Lecture notes: mutating an antibody Fv against a phage tail protein

The target is a phage tail protein from Ralstonia, and the binder is an antibody Fv made of two chains, VH and VL.

Target sequence: MTTFYRDADIPAMLADFGVPVAFDGITDQKGIVDYVDSVTLKENGIAGVVNKAITVQLQTSAFPSLVANNAIQKRIVVDGVTYTVRDRLQQTDGAMTHLLCTN

Starting design: VH: DVQLQQSGAELVRPGASVKLSCKASGYTKGPAVMHWVKQTPVHGLEWIGAINLKYDRAAYSQKFKGKATKTADKSSSTAYMELRSLTSEDSAVYYCTIKVNGENLYPYWGQGTLVTVSS VL: DIVMTQSPKSMSMSVGERVTLSCKASENLIFTISWYQQKPEQSPKLLIYGVRHHFTGVPDRFTGSGSATDFTLTLSSVQAEDLADYYCGQYSLVFLTFGAGTKLELK

Here is the predicted structure of the unmutated complex.
């Protein structure tokens, strides 16, 4: 992680590098997406058969469910594709939330 | 298939500056982020920072803030990195790598540029 | 910051031996680990992505595994052409993290 992505820089980072995200009824946000191997998910005990898996980095303060730590099992639309939130992956900086999502 | 072509080796004196380039071709329209990586035998691979090729906006690791400046030329899909106030500790191979969000699970790498800083 | 810790720092091997390289992440990265091989005076070459998937042309003797924060790269039978530096890394769109590398050399 780089300290360059402090709170003051997060909106610019998301605007420049992110894809459109709709979550919590909020539709004007972006998230940084990385694709995840679905076989690796199964080997790590993530329930269910998955077609596709991603991690999504979101600004925590932009979403009530992230602030309340209540995102698991909710639906999220990432770059036009609907996923289910399976897990919240923690980082040392709480300004960004990492979600593991599958569909 | 994405290809990255980096500028040639540089031999420079301490205190000078050098500007390295990395030209990308063959990627699709997703967000394309060019990364710069420094490699020395002592430290291995170190991330320097990233630049968005579309918006000419840069991020830096804390270690390299102030040492490196990155720019992009959108018309040529070329990223540049200027290293200033060179010392022997800046002697390294510098790589560019690119990942296009949503297209693949792995980055593409340039061939590297050797920078040698000597008296 | 995410820190990737590789071990051992170096090892000396004979051809045909089984080798296991370790990479430990300071945070849970179970889905983003890649492994790279680098021979002298060459660029890093991707071997494994997504913990265990072979990049094109990578021999079957290379196996990636692991979960959560602990990941390994195994060579079932080391060949002379496998003598190189090996790096693990996490690659996201906006930042990269690498281990310090493991040097594999002949006895």
């Amino acid at each position: 992680m780089t300290t360059f992505y402090r709170d003051a820089d997060i909106p610019a980072m998301l605007a420049d590098f992110g894809v459109p995200v709709a979550f919590d009824g909020i539709t004007d946000q972006k998230g940084i997406v990385d694709y995840v191997d679905s076989v690796t998910l199964k080997e790590n005990g993530i329930a269910g058969v998955v077609n596709k898996a991603i991690t999504v980095q979101l600004q925590t303060s932009a979403f009530p469910s992230l602030v309340a730590n209540n995102a698991i099992q909710k639906r999220i639309v990432v770059d036009g594709v609907t996923y289910t939130v399976r897990d919240r992956l923690q980082q040392t900086d709480g300004a960004m939330t990492h979600l593991l999502c599958t569909n | 298939d994405v290809q990255l072509q980096q500028s040639g080796a540089e031999l420079v004196r301490p205190g000078a500056s050098v500007k390295l380039s990395c030209k990308a071709s063959g990627y699709t329209k997703g967000p394309a982020v060019m990364h710069w990586v420094k490699q020395t035998p002592v430290h291995g691979l170190e991330w320097i920072g990233a630049i968005n090729l579309k918006y000419d906006r840069a991020a830096y690791s804390q270690k390299f803030k102030g040492k490196a400046t990155k720019t992009a030329d959108k018309s040529s899909s070329t990223a540049y990195m200027e290293l200033r106030s060179l010392t022997s500790e800046d002697s390294a191979v510098y790589y560019c790598t690119i990942k296009v969000n949503g297209e693949n699970l792995y980055p593409y790498w340039g061939q590297g540029t050797l920078v040698t800083v000597s008296s | 910051d995410i820190v990737m810790t590789q071990s051992p720092k170096s090892m000396s091997m004979s051809v045909g031996e089984r080798v296991t390289l370790s990479c430990k992440a300071s945070e849970n990265l179970i889905f983003t680990i890649s492994w790279y091989q680098q021979k002298p005076e060459q660029s890093p070459k991707l071997l494994i992505y997504g913990v265990r998937h072979h990049f094109t042309g990578v021999p079957d003797r290379f196996t990636g595994s692991g979960s959560a924060t602990d990941f390994t790269l195994t060579l079932s039978s080391v060949q002379a052409e496998d003598l190189a530096d090996y790096y693990c890394g996490q690659y996201s769109l906006v930042f990269l993290t690498f281990g310090a590398g493991t040097k594999l050399e002949l006895k």

Every structure and every verdict on binding below is computed, with no laboratory measurement behind it; residues are numbered sequentially along each chain.

Round 1 takes the starting design as the template and makes two mutations: arginine in place of Asn101 of VH (CDR-H3) and leucine in place of Phe31 of VL (CDR-L1). The pair is predicted to leave the stability of the complex about the same, so the template stays. Phe31 rests against the target's Thr40, while Leu31 only grazes Val36, Thr40, Asn44 and Thr55. Asn101 lightly touches Val33 and Tyr35; Arg101 instead reaches Val19 and forms a salt bridge with Asp79. The new charge pair may offset the weaker contact at position 31.

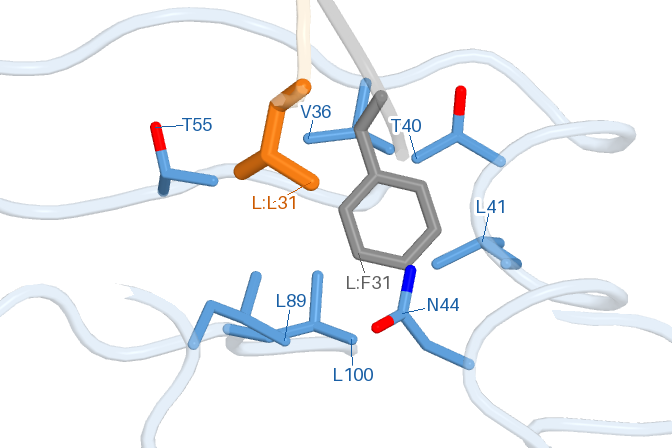
Leucine in place of Phe31 of VL, with the old side chain in gray, the new one in orange, and target residues including Val36, Thr40 and Asn44 in blue. Here and below, any dashes link polar atoms that lie close in one sampled model; the description keeps to bonds found in a majority of the models.

Round 2 puts phenylalanine in place of Leu105 of VH (CDR-H3) and leucine in place of Val51 of VL (CDR-L2). By the predicted score this double mutant is level with the template, which is kept. Both Leu105 and Phe105 lie against the target's Tyr35, and position 51 has no lasting contact with either side chain. One hydrophobic residue replaces another at each site, which probably explains the small effect.

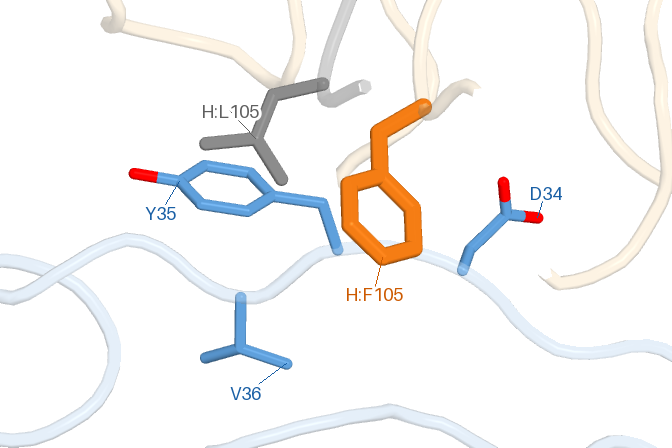
Phenylalanine in place of Leu105 of VH, near the target's Asp34, Tyr35 and Val36.

Round 3 combines aspartate in place of Gly102 of VH (CDR-H3), asparagine in place of Gly50 of VL (CDR-L2) and isoleucine in place of Leu93 of VL (CDR-L3). No real change in stability is predicted, and the template stands. Ile93 loses the contact that Leu93 has with the target's Ile32, but the backbone hydrogen bond from this position to Asp34 survives. Asn50 gains contact with Asp37, and Asp102 touches Tyr35 as lightly as glycine does. Small gains and losses seem to cancel.

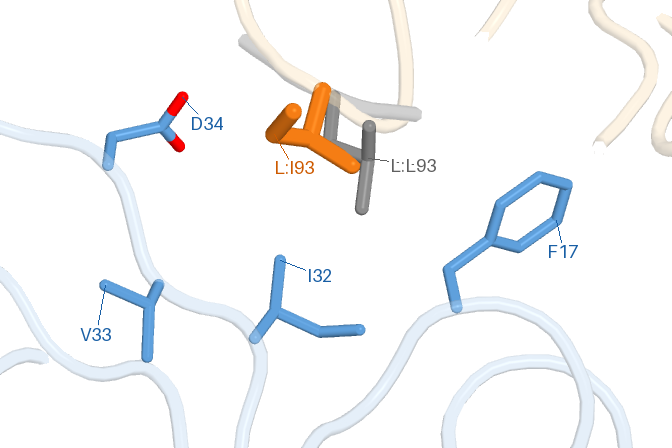
Isoleucine in place of Leu93 of VL, with the target's Phe17, Ile32, Val33 and Asp34.

Round 4 places asparagine at Arg57 of VH (CDR-H2) and tryptophan at Glu103 of VH (CDR-H3). Together they are predicted to destabilize the complex, and neither is kept. In the template, Arg57 lies against the target's Asp16 and forms a salt bridge with it, while Glu103 only brushes Tyr35. Neither new side chain is placed with confidence. Asparagine has no charge to offer Asp16, a likely part of the loss, though Trp103 may share the blame.

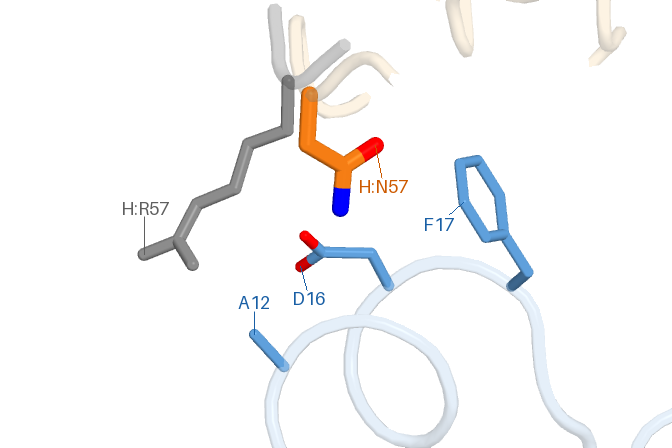
Asparagine in place of Arg57 of VH, laid onto the earlier design's pose, near the target's Ala12, Asp16 and Phe17.

Round 5 tries serine in place of Asn101 of VH, threonine in place of Leu105 of VH and tyrosine in place of Phe31 of VL. The triple mutant scores about the same as the template in the prediction, so nothing is carried forward. Ser101 and Thr105 have no steady contact with the target, and the contact between Leu105 and Tyr35 goes. Tyr31, however, lies against Val36, Leu41, Leu89 and Leu100. This broad aromatic contact may compensate for what CDR-H3 gives up.

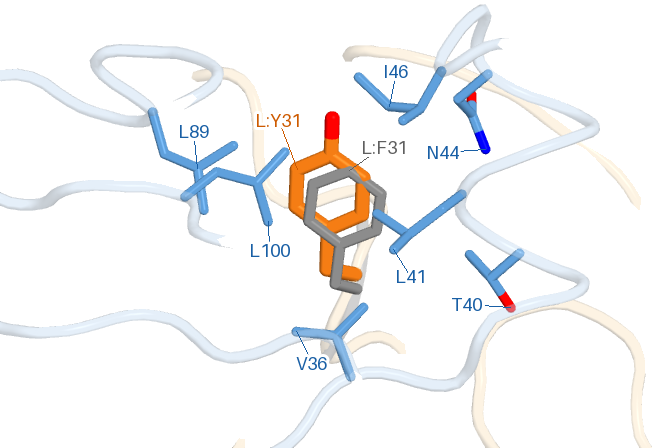
Tyrosine in place of Phe31 of VL, among target residues including Val36, Leu41, Leu89 and Leu100.

Round 6 brings arginine in place of Tyr55 of VH (CDR-H2), lysine in place of Asn101 of VH and phenylalanine in place of Ser92 of VL (CDR-L3). This trio is predicted to stabilize the complex, and all three mutations enter the template. Ser92 merely skims the target's Asp34 and Gln57; Phe92 settles against Tyr5, Gln91 and Met96. Arg55 hydrogen-bonds to the backbone of Ala15, despite lying near the like-charged Lys30, and Lys101 makes no steady contact. The large aromatic ring at position 92 plausibly helps, but the three effects are not separated.

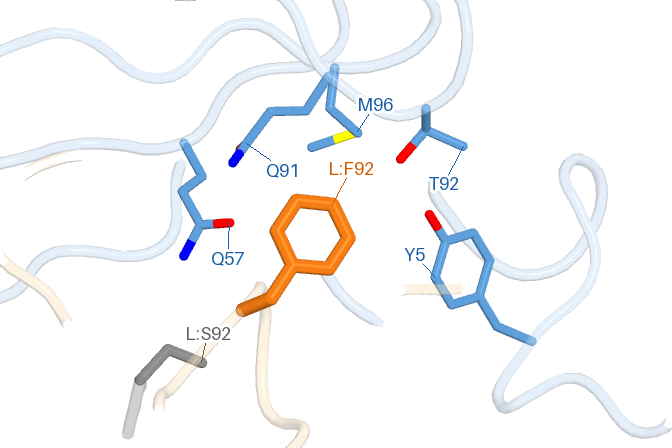
Phenylalanine in place of Ser92 of VL, with the old binder laid onto the new pose, near the target's Tyr5, Gln57, Gln91, Thr92 and Met96.

Round 7 pairs lysine in place of Arg57 of VH with leucine in place of Phe95 of VL (CDR-L3). The result is superior to the template by the predicted score, and both mutations are carried forward. Lys57 still lies against the target's Asp16, though the salt bridge is no longer seen. Leu95 touches the same Phe4, Tyr5 and Met13 as Phe95 did. Both swaps preserve the character of the side chain, positive at one site and hydrophobic at the other, which may be why they are tolerated; the contacts do not show clearly why the complex improves.

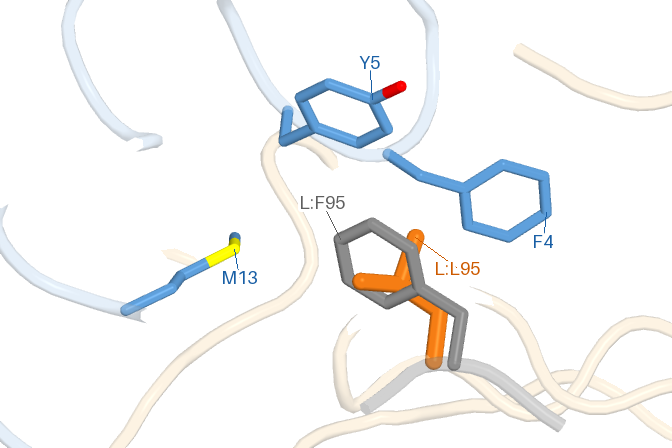
Leucine in place of Phe95 of VL, with the target's Phe4, Tyr5 and Met13.

Round 8 shortens two side chains in CDR-L2 of VL: serine in place of Arg52 and alanine in place of His53. The prediction again favors the mutant over the template, and both changes are kept. That is surprising on contacts alone. Arg52 gives up a salt bridge with the target's Glu43, although Ser52 still touches that residue, and His53 gives up a hydrogen bond to Thr40, although Ala53 stays against Val39. Elsewhere in VL, Ile30 gains contact with Leu89 and Tyr49 a hydrogen bond to Asp37, which may help.

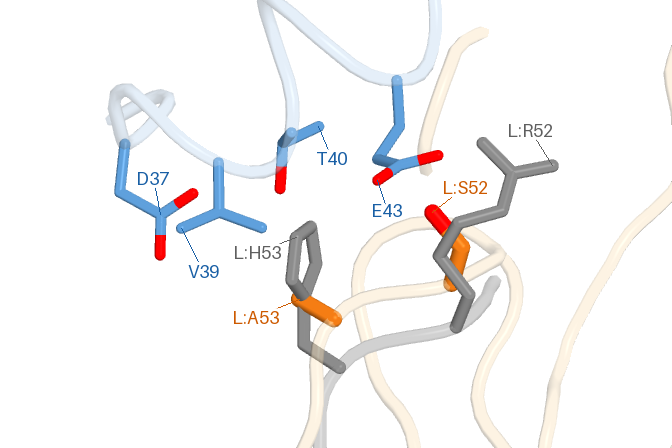
Serine in place of Arg52 and alanine in place of His53 of VL, near the target's Asp37, Val39, Thr40 and Glu43.

Round 9 introduces tyrosine in place of Lys99 of VH (CDR-H3) and asparagine in place of Leu93 of VL. The pair is predicted to destabilize the complex strongly, and the template is unchanged. Lys99 forms a salt bridge with the target's Asp34, whereas Tyr99 has no steady contact. Leu93 now lies against Tyr5, Met13 and Met96, while Asn93 only glances off Ile32. Losing a charge pair and a hydrophobic contact together probably costs a good deal, but their shares are unknown.

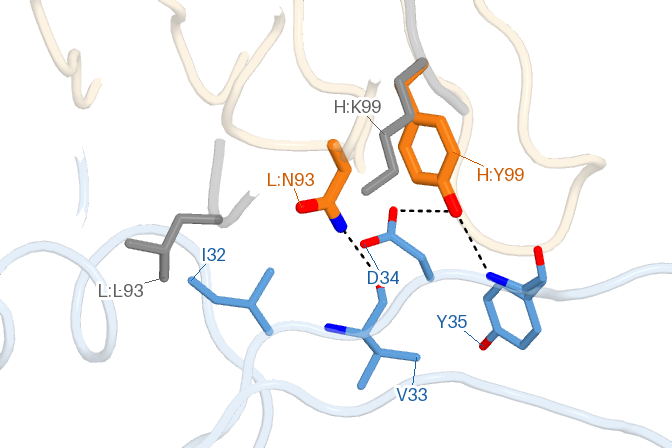
Tyrosine in place of Lys99 of VH and asparagine in place of Leu93 of VL, with the old binder laid onto the new pose, near the target's Ile32, Val33, Asp34 and Tyr35.

Round 10 uses isoleucine in place of Val33 of VH (CDR-H1) and threonine in place of Leu93 of VL. By the predicted score this version is far inferior, and the template remains. Ile33 keeps the contact with the target's Phe17. Thr93 leaves Tyr5, Met13 and Met96 for Ile32, and gains hydrogen bonds to Val33 and Asp34. The binder shifts, and Lys99 loses its salt bridge with Asp34. The new polar contacts apparently do not make up for those losses.

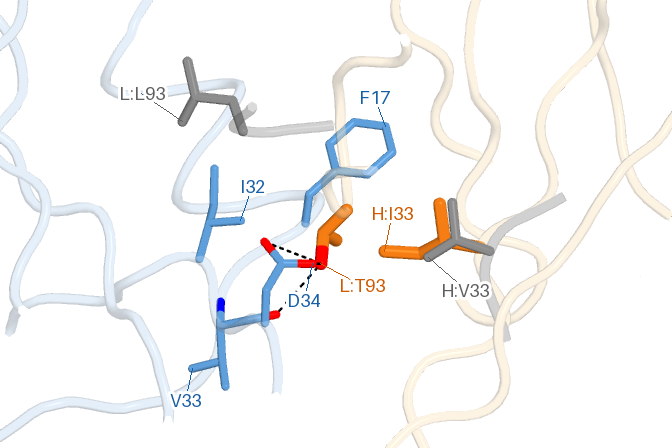
Isoleucine in place of Val33 of VH and threonine in place of Leu93 of VL, with the old binder laid onto the new pose, near the target's Phe17, Ile32, Val33 and Asp34.

Round 11 again has threonine in place of Leu93 of VL, now with proline in place of Glu103 of VH. A large destabilization is predicted, and neither mutation is adopted. Thr93 keeps Tyr5 and Met13 and hydrogen-bonds to Tyr5, but loses Met96 and the backbone hydrogen bond to the target's Gln57. Pro103 loses the faint touch Glu103 has with Asp34 and Tyr35. Threonine is smaller and more polar than leucine, which may suit this hydrophobic patch poorly.

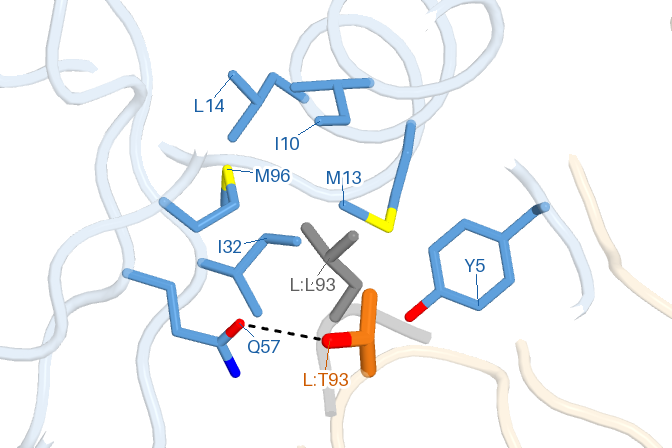
Threonine in place of Leu93 of VL, with target residues including Tyr5, Met13, Gln57 and Met96.

Round 12 sets valine in place of Asn52 and methionine in place of Ala59, both in CDR-H2 of VH. The double mutant is predicted to be far less stable than the template, which carries on. Asn52 touches the target's Phe17 and hydrogen-bonds to the backbone of Asp16. Val52 keeps the first contact and, having no polar group, cannot make the second. Met59 trades Phe17 for Phe4 and Met13 as the binder shifts. The lost hydrogen bond is a reasonable suspect, but Met59 is not cleared.

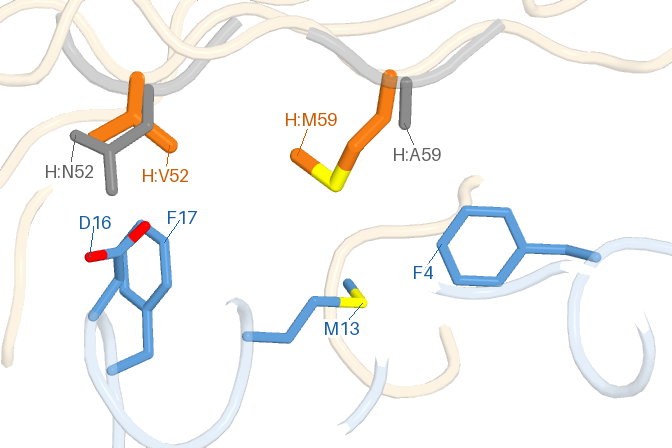
Valine in place of Asn52 and methionine in place of Ala59 of VH, with the old binder laid onto the new pose, near the target's Phe4, Met13, Asp16 and Phe17.

Round 13 changes three VL residues: tyrosine in place of Ser52, valine in place of Leu93 and isoleucine in place of Val94 (CDR-L3). The outcome is much inferior by the predicted score, and the template holds. Tyr52 actually gains contacts with the target's Thr40 and Asn44, including a hydrogen bond to Asn44. Val93, however, loses Met96, Ile94 loses Phe17, and Asn52 of VH also comes away from Phe17. The shorter valine may fill its patch less well, though no single change can be held responsible.

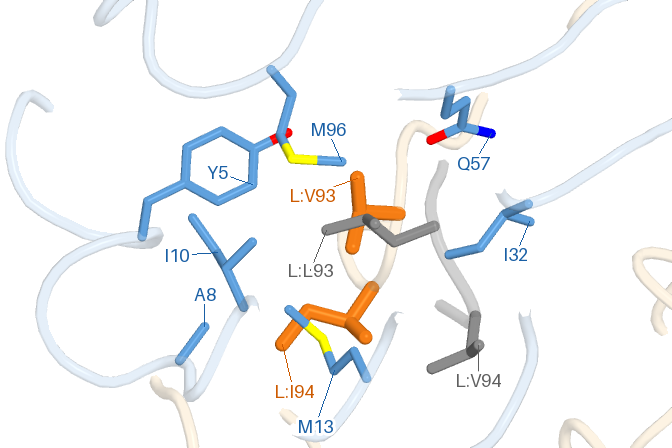
Valine in place of Leu93 and isoleucine in place of Val94 of VL, with target residues including Tyr5, Met13, Gln57 and Met96.

Round 14 joins aspartate in place of Glu27 (CDR-L1), threonine in place of Val51 and valine in place of Phe92, all in VL. These mutations are predicted to destabilize the complex by a wide margin, and none is retained. Asp27 still hydrogen-bonds to the target's Thr92, and position 51 makes only slight contact before and after. Val92 is the conspicuous change: it grazes Gln57 and His98 where Phe92 lay against Tyr5, Gln91 and Met96. The smaller side chain, without an aromatic ring, probably contributes to the loss.

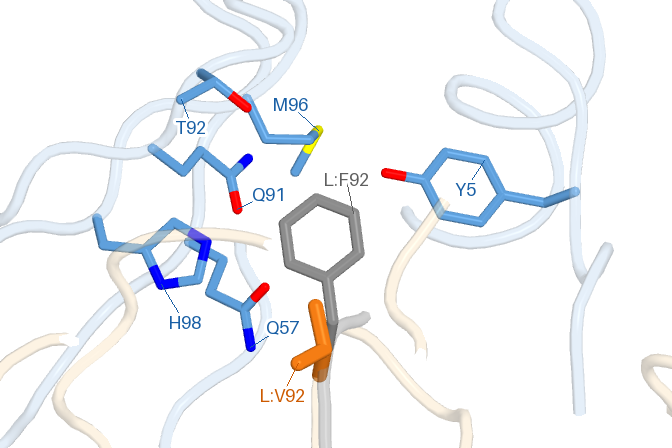
Valine in place of Phe92 of VL, with target residues including Tyr5, Gln91, Met96 and His98.

Round 15 tests glutamine in place of Phe92 and arginine in place of Leu95, both in CDR-L3 of VL. The prediction is a far weaker complex, and the template is retained. Gln92 finds hydrogen bonds to the target's Gln57 and His98 but leaves Tyr5, Gln91 and Met96. Arg95 has no steady contact, where Leu95 met Phe4, Tyr5 and Met13. Polar and charged side chains are likely a poor match for this largely hydrophobic surface.

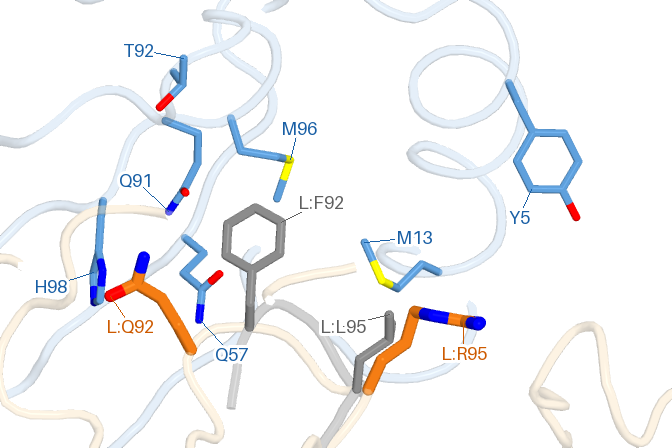
Glutamine in place of Phe92 and arginine in place of Leu95 of VL, with target residues including Tyr5, Met13, Met96 and His98.

Round 16 makes three VL mutations: aspartate in place of Asn28 (CDR-L1), alanine in place of Val51 and tyrosine in place of Ala53. The set is predicted to destabilize the complex, and the template is not altered. Asp28 keeps its contact with the target's Leu89 and its backbone hydrogen bond to Gln91. Tyr53 even adds Ser38 and hydrogen bonds to Thr40. Meanwhile Phe31 loses Thr40 and Asn44. The contacts do not settle why the result is worse.

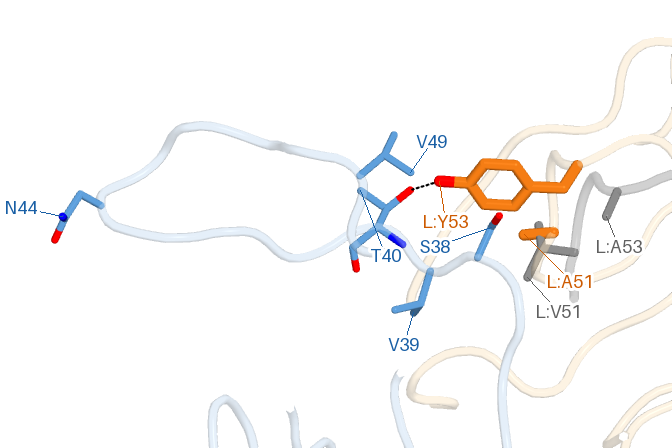
Tyrosine in place of Ala53 and alanine in place of Val51 of VL, near the target's Ser38, Val39, Thr40, Asn44 and Val49.

Round 17 places glutamine at Asn52 of VH and glycine at Ser52 of VL. The score predicts no meaningful difference, so the template is kept. Gln52 preserves both the contact with the target's Phe17 and the hydrogen bond to the backbone of Asp16, while Gly52 only skims Glu43. Keeping the polar amide at VH position 52 may be what spares the complex, even though Ala50 of VH loses Phe17 and Arg55 loses Ala15.

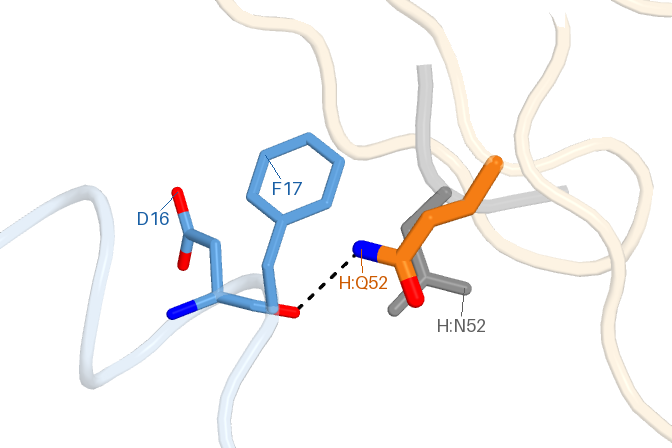
Glutamine in place of Asn52 of VH, with the target's Asp16 and Phe17.

The best design is therefore the template set in round 8. It carries Arg55, Lys57 and Lys101 in VH, and Ser52, Ala53, Phe92 and Leu95 in VL. It is predicted to be far superior to the starting design, and its interface is modelled with moderate confidence.

Final design: VH: DVQLQQSGAELVRPGASVKLSCKASGYTKGPAVMHWVKQTPVHGLEWIGAINLKRDKAAYSQKFKGKATKTADKSSSTAYMELRSLTSEDSAVYYCTIKVKGENLYPYWGQGTLVTVSS VL: DIVMTQSPKSMSMSVGERVTLSCKASENLIFTISWYQQKPEQSPKLLIYGVSAHFTGVPDRFTGSGSATDFTLTLSSVQAEDLADYYCGQYFLVLLTFGAGTKLELK

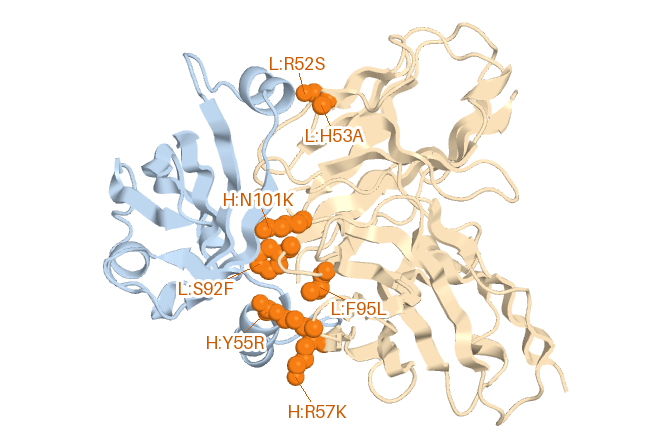
The whole final complex, with the target in pale blue, the binder in pale orange, and the side chains that differ from the start as orange spheres.

What does this target want from a binder? The predictions favor a hydrophobic CDR-L3 in VL, set against the target's Phe4, Tyr5, Met13 and Met96: phenylalanine at 92, leucine at 93 and leucine at 95. Smaller or polar replacements at 92 and 93 go with large predicted losses in the later template, as does arginine at 95, though always alongside other mutations. In the starting design, isoleucine at 93 is tolerated, so the demand there depends on the pose.

In VH, the predictions favor a positive charge at 57 facing Asp16, and lysine at 99 paired with Asp34. Position 52 appears to need a polar side chain that can reach the backbone of Asp16 while touching Phe17: glutamine serves about as well as asparagine, while valine appears in a much weaker variant. Arg55 belongs to a successful trio, but its own share is unknown.

Other sites are more forgiving. VH positions 101 and 105 and VL position 31 accept varied side chains with little predicted change. In CDR-L2 of VL, small residues at 52 and 53 do well, and the variants with tyrosine there score worse despite added contacts. The advice, then, is to protect the hydrophobic patch and the charge pairs, to avoid polar or charged residues at VL 92, 93 and 95, and not to take a longer list of contacts as proof of a better design.